# Shaping a minibinder interface

The target is a carboxypeptidase regulatory-like domain-containing protein from Bacillota.

Target sequence: MLLDGYVKSKNNTPIAGAKIEIKNNSFATIYCAESNEDGYYQFDIPEGKYPFLTAVKGYAVNYLEYWCQNIPLSENTSLDISFDTLEIYGLHVFSVKGAGNGLMIYFRPMSLVKFQQGNENIAPDDISIHVKVDGEETAIIAKNTVAELAADREMTAYLIQVEGTDAWNKIEIQIVDTDSHYGAAAIFNPCV

Starting binder: MTPHERRVQIIMRALQRIMAKLGPTFEATRLMGSVFKAARESDTNDEYVARVDELFAKYGIKLN

The predicted pose of the binder on its target:
């Protein structure tokens, strides 16, 4: 089965030489590809469900990382990847009984600039969040921040609610901070 | 406060407890997934708290 796509930055500029890795449930890399001068990458791999895909170039120097979860490779599939100096880490999507037609989304945003400055909390100070459910721009109903403390490190997570039902196939998230730094992630529904 | 707003507060507290005990690990990610599944399945907040306490017992975590 073919899994392919293009790797680009926030300005739709190709990222050449990005390492794209497919990982198993233990986060071990099982397949690796590299983007070309046009940002194109490809895998020719067996049909299956793949828990993780990452894309990186110059990690923690020039860029952070892109994550995609639960890729259902049952036919030739295109997955376009974008990343820059923000990262969306730990992405989860779930519903809550009695919440009407809504989906909850959890993630931790990270900033390369905050990391390079040596900040304890590397979350960006403020972000705009953009959500697509199955390719459609989707409004945020509620936005919550969660102050998390792990050992001696402070982290900021987001728990947001968007319109949608459990029938979603793919959710894409993009974040932009006040200085126009950018990050993105995607997740496929594990129940399909 | 509505029952839904209360559910969200319980979720946020559970997330804080998981991170405090396990940090940003694969185990934490898995436990968070179970906590979120319980949020989808529980009819009431009392049922939800009981399910989260049961999940947390394996890790020595207290919700409250």

All structures and outcomes here are computed predictions, and none has been measured experimentally.

## Round 1

The binder gets leucine in place of Ile11, which touches target Phe94 and Leu159, and methionine in place of Leu15, which touches target Tyr106. Predicted affinity falls sharply. Met15 still meets Tyr106, but Leu11 loses Leu159, and binder Met19 loses target Met155. Looser packing, from either swap, may be responsible.

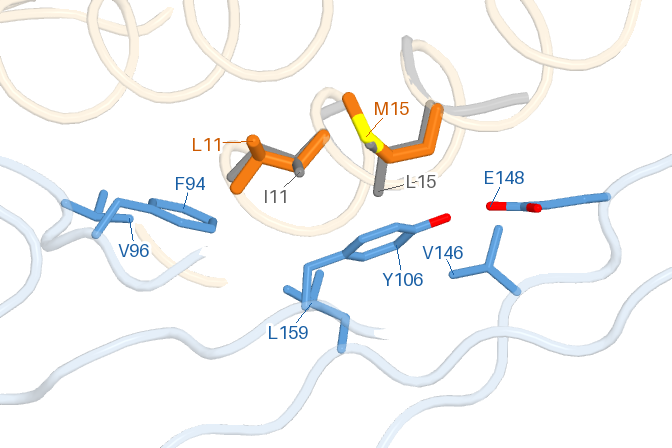
Leucine at 11 and methionine at 15 near target Phe94, Tyr106 and Leu159, with old side chains gray, new ones orange and target residues blue. Only one of the repeated predictions is pictured each time, with dashes for its possible hydrogen bonds; the text goes by what most predictions agree on, which may be fewer bonds.

## Round 2

Asparagine goes in place of Phe36, which nestles against target His92, Phe94 and Tyr106. The variant is predicted to bind far worse. Asn36 cannot be placed reliably, but a small amide probably cannot replace a ring among aromatic neighbors.

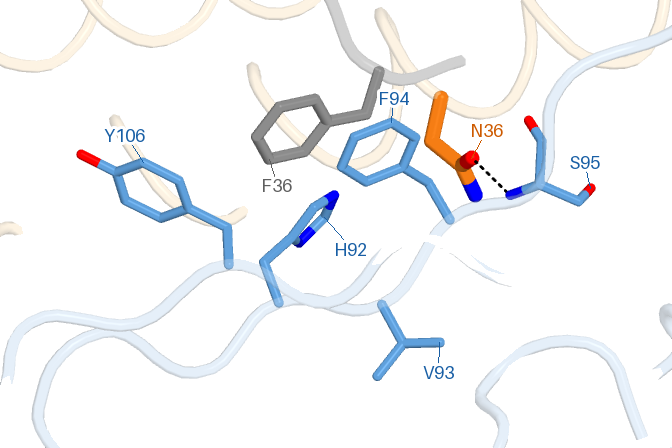
Asparagine in place of Phe36, with target His92, Phe94 and Tyr106.

## Round 3

Threonine goes in place of His4, and arginine in place of Gln16. His4 touches target Val96 and Ala99 and hydrogen-bonds to Gln161; Gln16 touches target Val146 and hydrogen-bonds to the Ala147 backbone. The pair is predicted to be deleterious. Thr4 keeps only Ala99, and Arg16 merely grazes its neighbors, so the lost hydrogen bonds may matter.

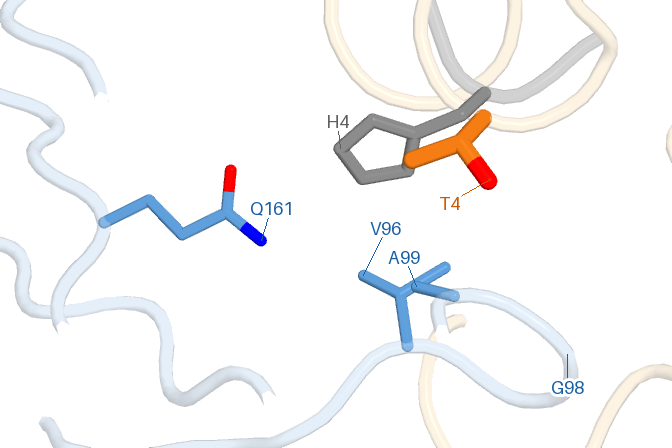
Threonine in place of His4, with target Val96, Ala99 and Gln161.

## Round 4

Arginine is tried in place of Leu15, which rests on target Tyr106. This is predicted to destabilize the complex greatly. Arg15's position is uncertain; a long, charged side chain may fit poorly here.

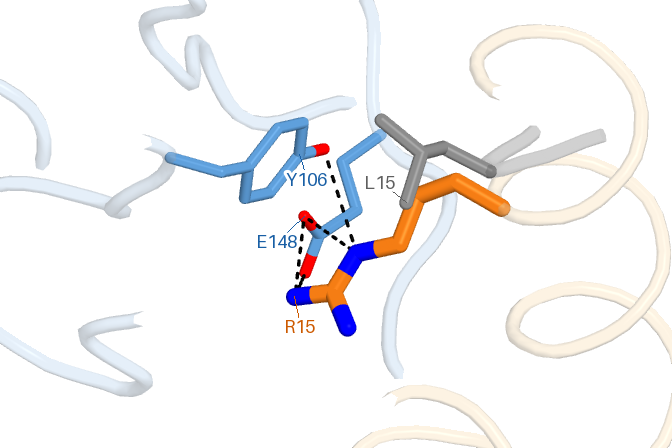
Arginine in place of Leu15, with target Tyr106 and Glu148.

## Round 5

Glutamine goes in place of Phe26, which contacts target Asn25 and Phe27. Predicted affinity falls steeply. Gln26 finds no lasting partner, suggesting that the ring helps anchor the binder's second helix.

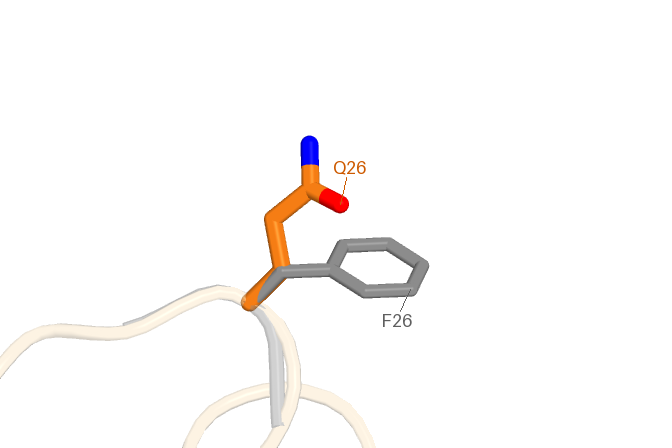
Glutamine in place of Phe26, with the old binder overlaid on the new pose.

## Round 6

Tryptophan goes in place of Ala39, and histidine in place of Arg40. The old residues make backbone hydrogen bonds with target Lys97 and Ser95, respectively, and Arg40 forms a salt bridge with target Asp166. The variant is predicted to bind much worse. Neither newcomer is modelled with confidence; crowding by tryptophan or loss of the charge pair could be the cause.

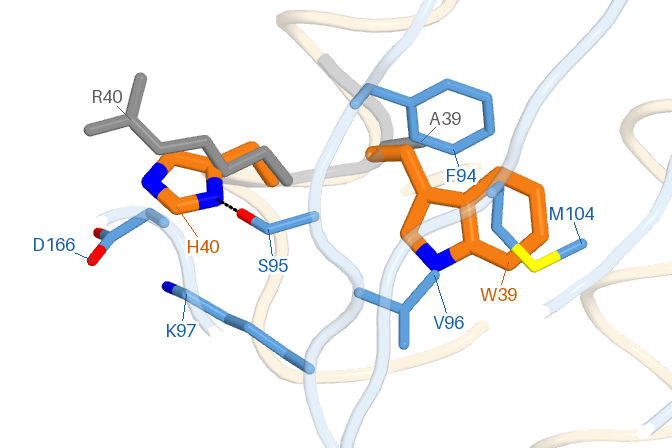
Tryptophan at 39 and histidine at 40, with target Ser95, Lys97 and Asp166.

## Round 7

The swaps are asparagine in place of Leu15, beside target Tyr106, and glycine in place of Ala39, backbone-bonded to target Lys97. Together they are predicted to be strongly deleterious. The new geometry is unclear, though asparagine offers less nonpolar surface and glycine may loosen the helix.

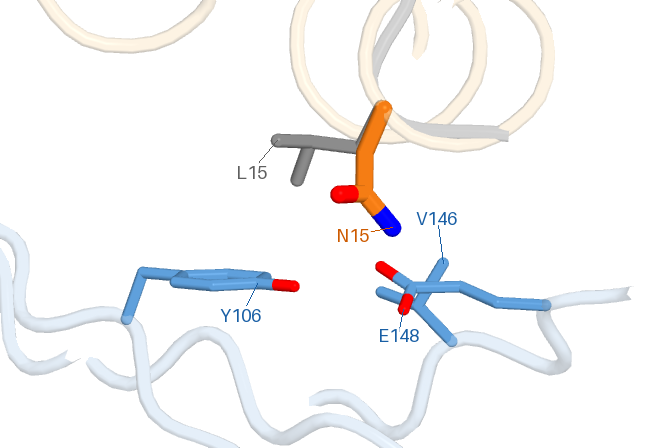
Asparagine in place of Leu15, overlaid on the earlier pose, with target Tyr106, Val146 and Glu148.

## Round 8

Tyrosine goes in place of both Leu15, which touches target Tyr106, and Phe26, which touches target Asn25 and Phe27. Predicted affinity falls by a wide margin. Neither tyrosine has a dependable position, so contacts cannot explain the result.

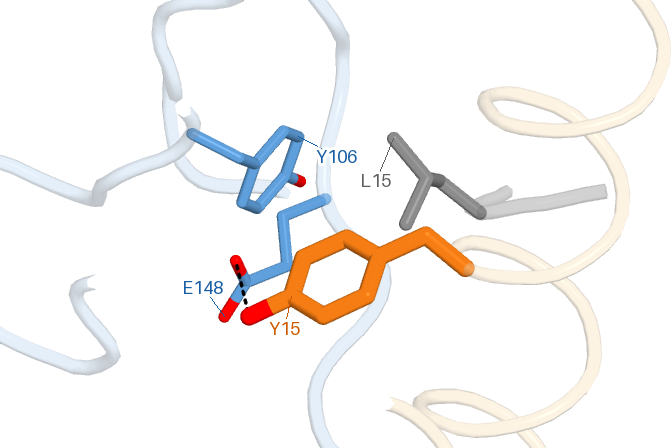
Tyrosine in place of Leu15, with target Tyr106 and Glu148.

## Round 9

The starting binder, still the running best, receives phenylalanine in place of His4 and arginine in place of Met32. His4 meets target Val96, Ala99 and Gln161, while Met32 leans on target Tyr106. Predicted affinity rises, and both swaps enter the running best.

Phe4 gives up the Gln161 hydrogen bond but keeps histidine's neighbors and adds target Met104. Arg32 retains Tyr106, although it lies near the like charge of target Arg108. Fuller nonpolar packing by Phe4 is a plausible reason, but neither swap is tested alone.

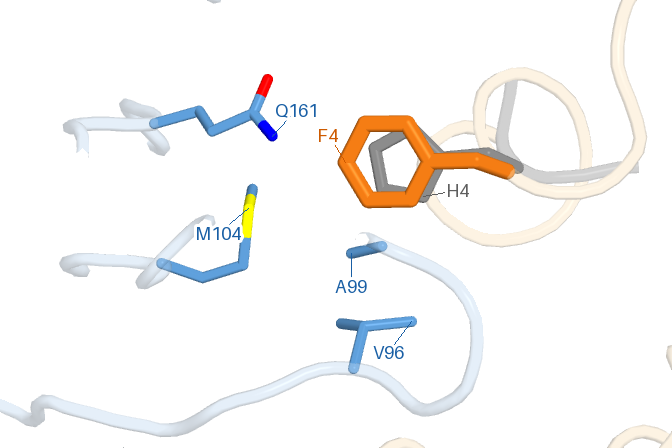
Phenylalanine in place of His4, with target Val96, Ala99, Met104 and Gln161.

## Round 10

Lysine goes in place of Met19, which now lies against target Arg108, Glu148, Ala150 and Met155. The swap is predicted to destabilize the complex severely. Lys19 instead meets target Ala147 and Leu149 and forms a salt bridge with Glu154. Binder Arg32 pairs with target Glu148, but binder Gln16 loses its hold on Val146 and Ala147. The new salt bridges apparently cannot repay the disrupted fit.

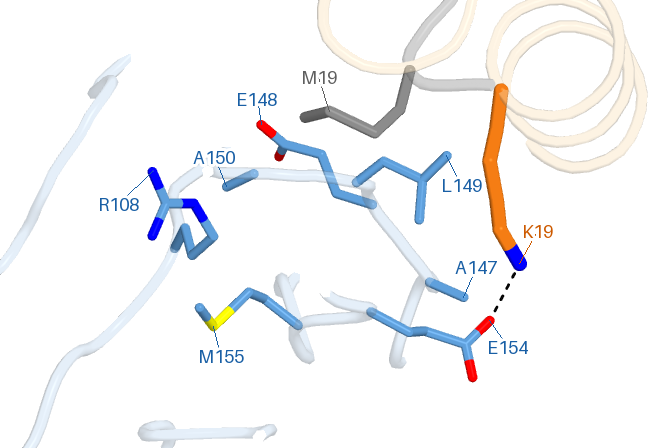
Lysine in place of Met19, with target Arg108, Glu148, Glu154 and Met155.

## Round 11

Serine goes in place of Val8, which just brushes target Met104, Asn144 and Leu159. The variant is predicted to bind worse. Ser8 still grazes Met104 and Leu159, so contacts explain little; a hydroxyl may suit these nonpolar neighbors less well.

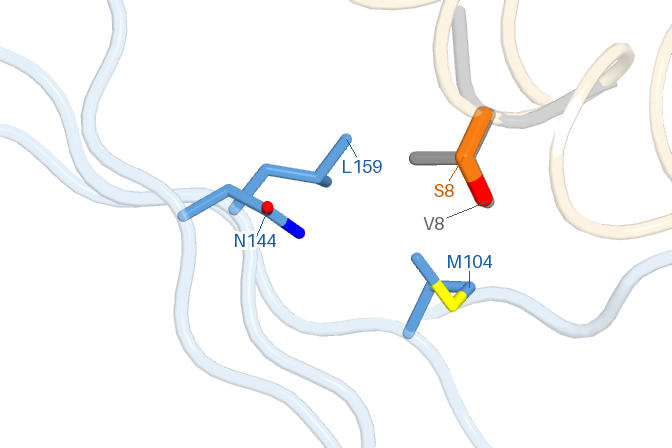
Serine in place of Val8, with target Met104, Asn144 and Leu159.

## Round 12

Glutamate is tried in place of Leu15, which now touches target Tyr106 and Val146. Predicted affinity falls. Glu15 hydrogen-bonds to Tyr106 but leaves Val146 and sits against target Glu148, where repulsion probably offsets the new bond.

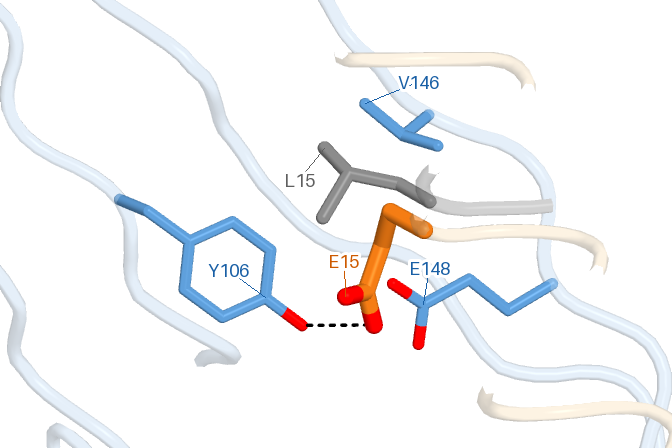
Glutamate in place of Leu15, with target Tyr106, Val146 and Glu148.

## Round 13

Aspartate goes in place of Thr29, which scarcely reaches target His92. The swap is predicted to stabilize the complex and joins the running best. Asp29 settles against His92 and hydrogen-bonds to it, while binder Phe26 gains contact with target Phe52. Both changes may contribute.

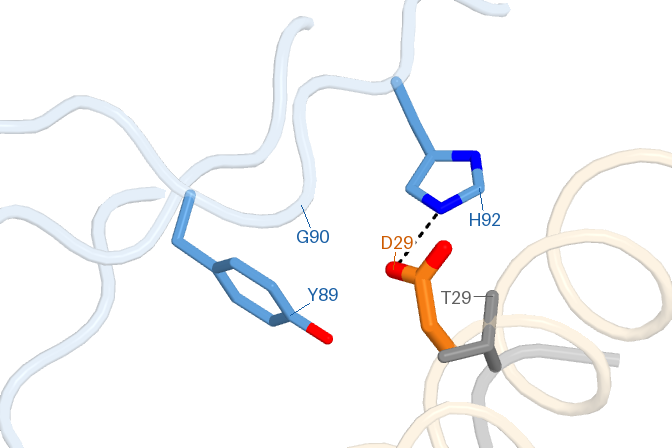
Aspartate in place of Thr29, with target Tyr89, Gly90 and His92.

## Round 14

Valine goes in place of Leu15, the neighbor of target Tyr106 and Val146. This is predicted to be roughly neutral, and leucine stays. Val15 keeps Tyr106 and trades Val146 for target Glu148, so a smaller uncharged side chain seems sufficient.

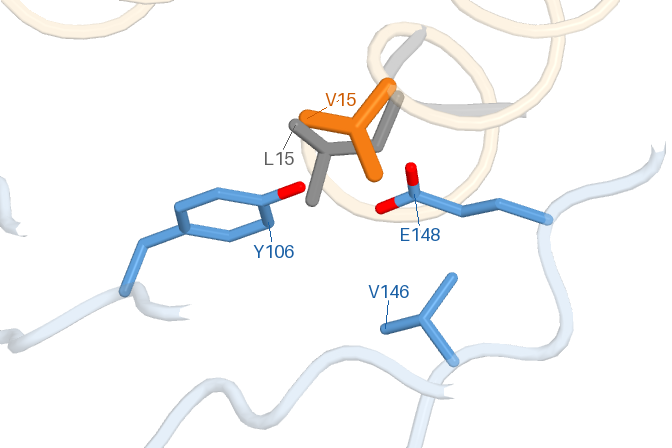
Valine in place of Leu15, with target Tyr106, Val146 and Glu148.

## Round 15

Glutamine goes in place of Leu15, which touches target Tyr106 and Val146, and serine in place of Asp29, which hydrogen-bonds to target His92. Predicted affinity hardly changes, and neither swap is kept. Gln15 retains Tyr106, and Ser29 holds His92 through a backbone hydrogen bond. Binder Arg32 gains a hydrogen bond to Tyr106 and a salt bridge with target Glu148, perhaps balancing the lost packing.

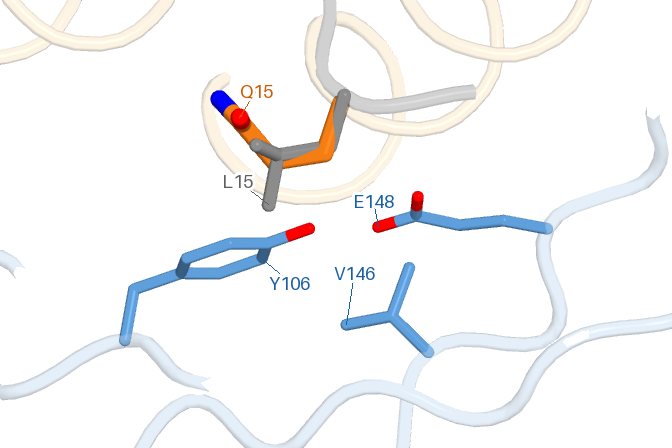
Glutamine in place of Leu15, with target Tyr106, Val146 and Glu148.

## What the target wants

The best design carries Phe4, Arg32 and Asp29. Its interface is confidently modelled, and it is predicted to bind far better than the start.

Final binder: MTPFERRVQIIMRALQRIMAKLGPTFEADRLRGSVFKAARESDTNDEYVARVDELFAKYGIKLN

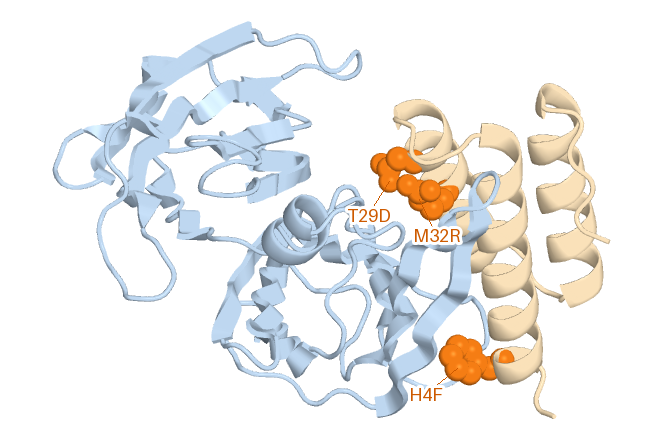
The final complex, with the target pale blue, the binder pale orange and the changed side chains as orange spheres.

On the binder's first helix, the predictions favor nonpolar side chains: Ile11 against target Phe94 and Leu159, Met19 against target Met155, and Val8 and probably Phe4 near target Met104. Binder Gln16 adds a hydrogen bond to the target backbone. Position 15 suits a modest, uncharged residue: leucine, valine or, at least alongside Ser29, glutamine.

On the second helix, they favor phenylalanine at 26 and 36 and a hydrogen-bonding partner for target His92 at 29. The best design also keeps the backbone bonds of Ala39 and Arg40, and salt bridges from Arg40 and Asp43 to target Asp166 and Lys97, respectively.

The predictions argue against charge at 15, lysine at 19, serine at 8 and amides at 26 or 36. A new salt bridge or hydrogen bond need not raise predicted affinity when it displaces good packing.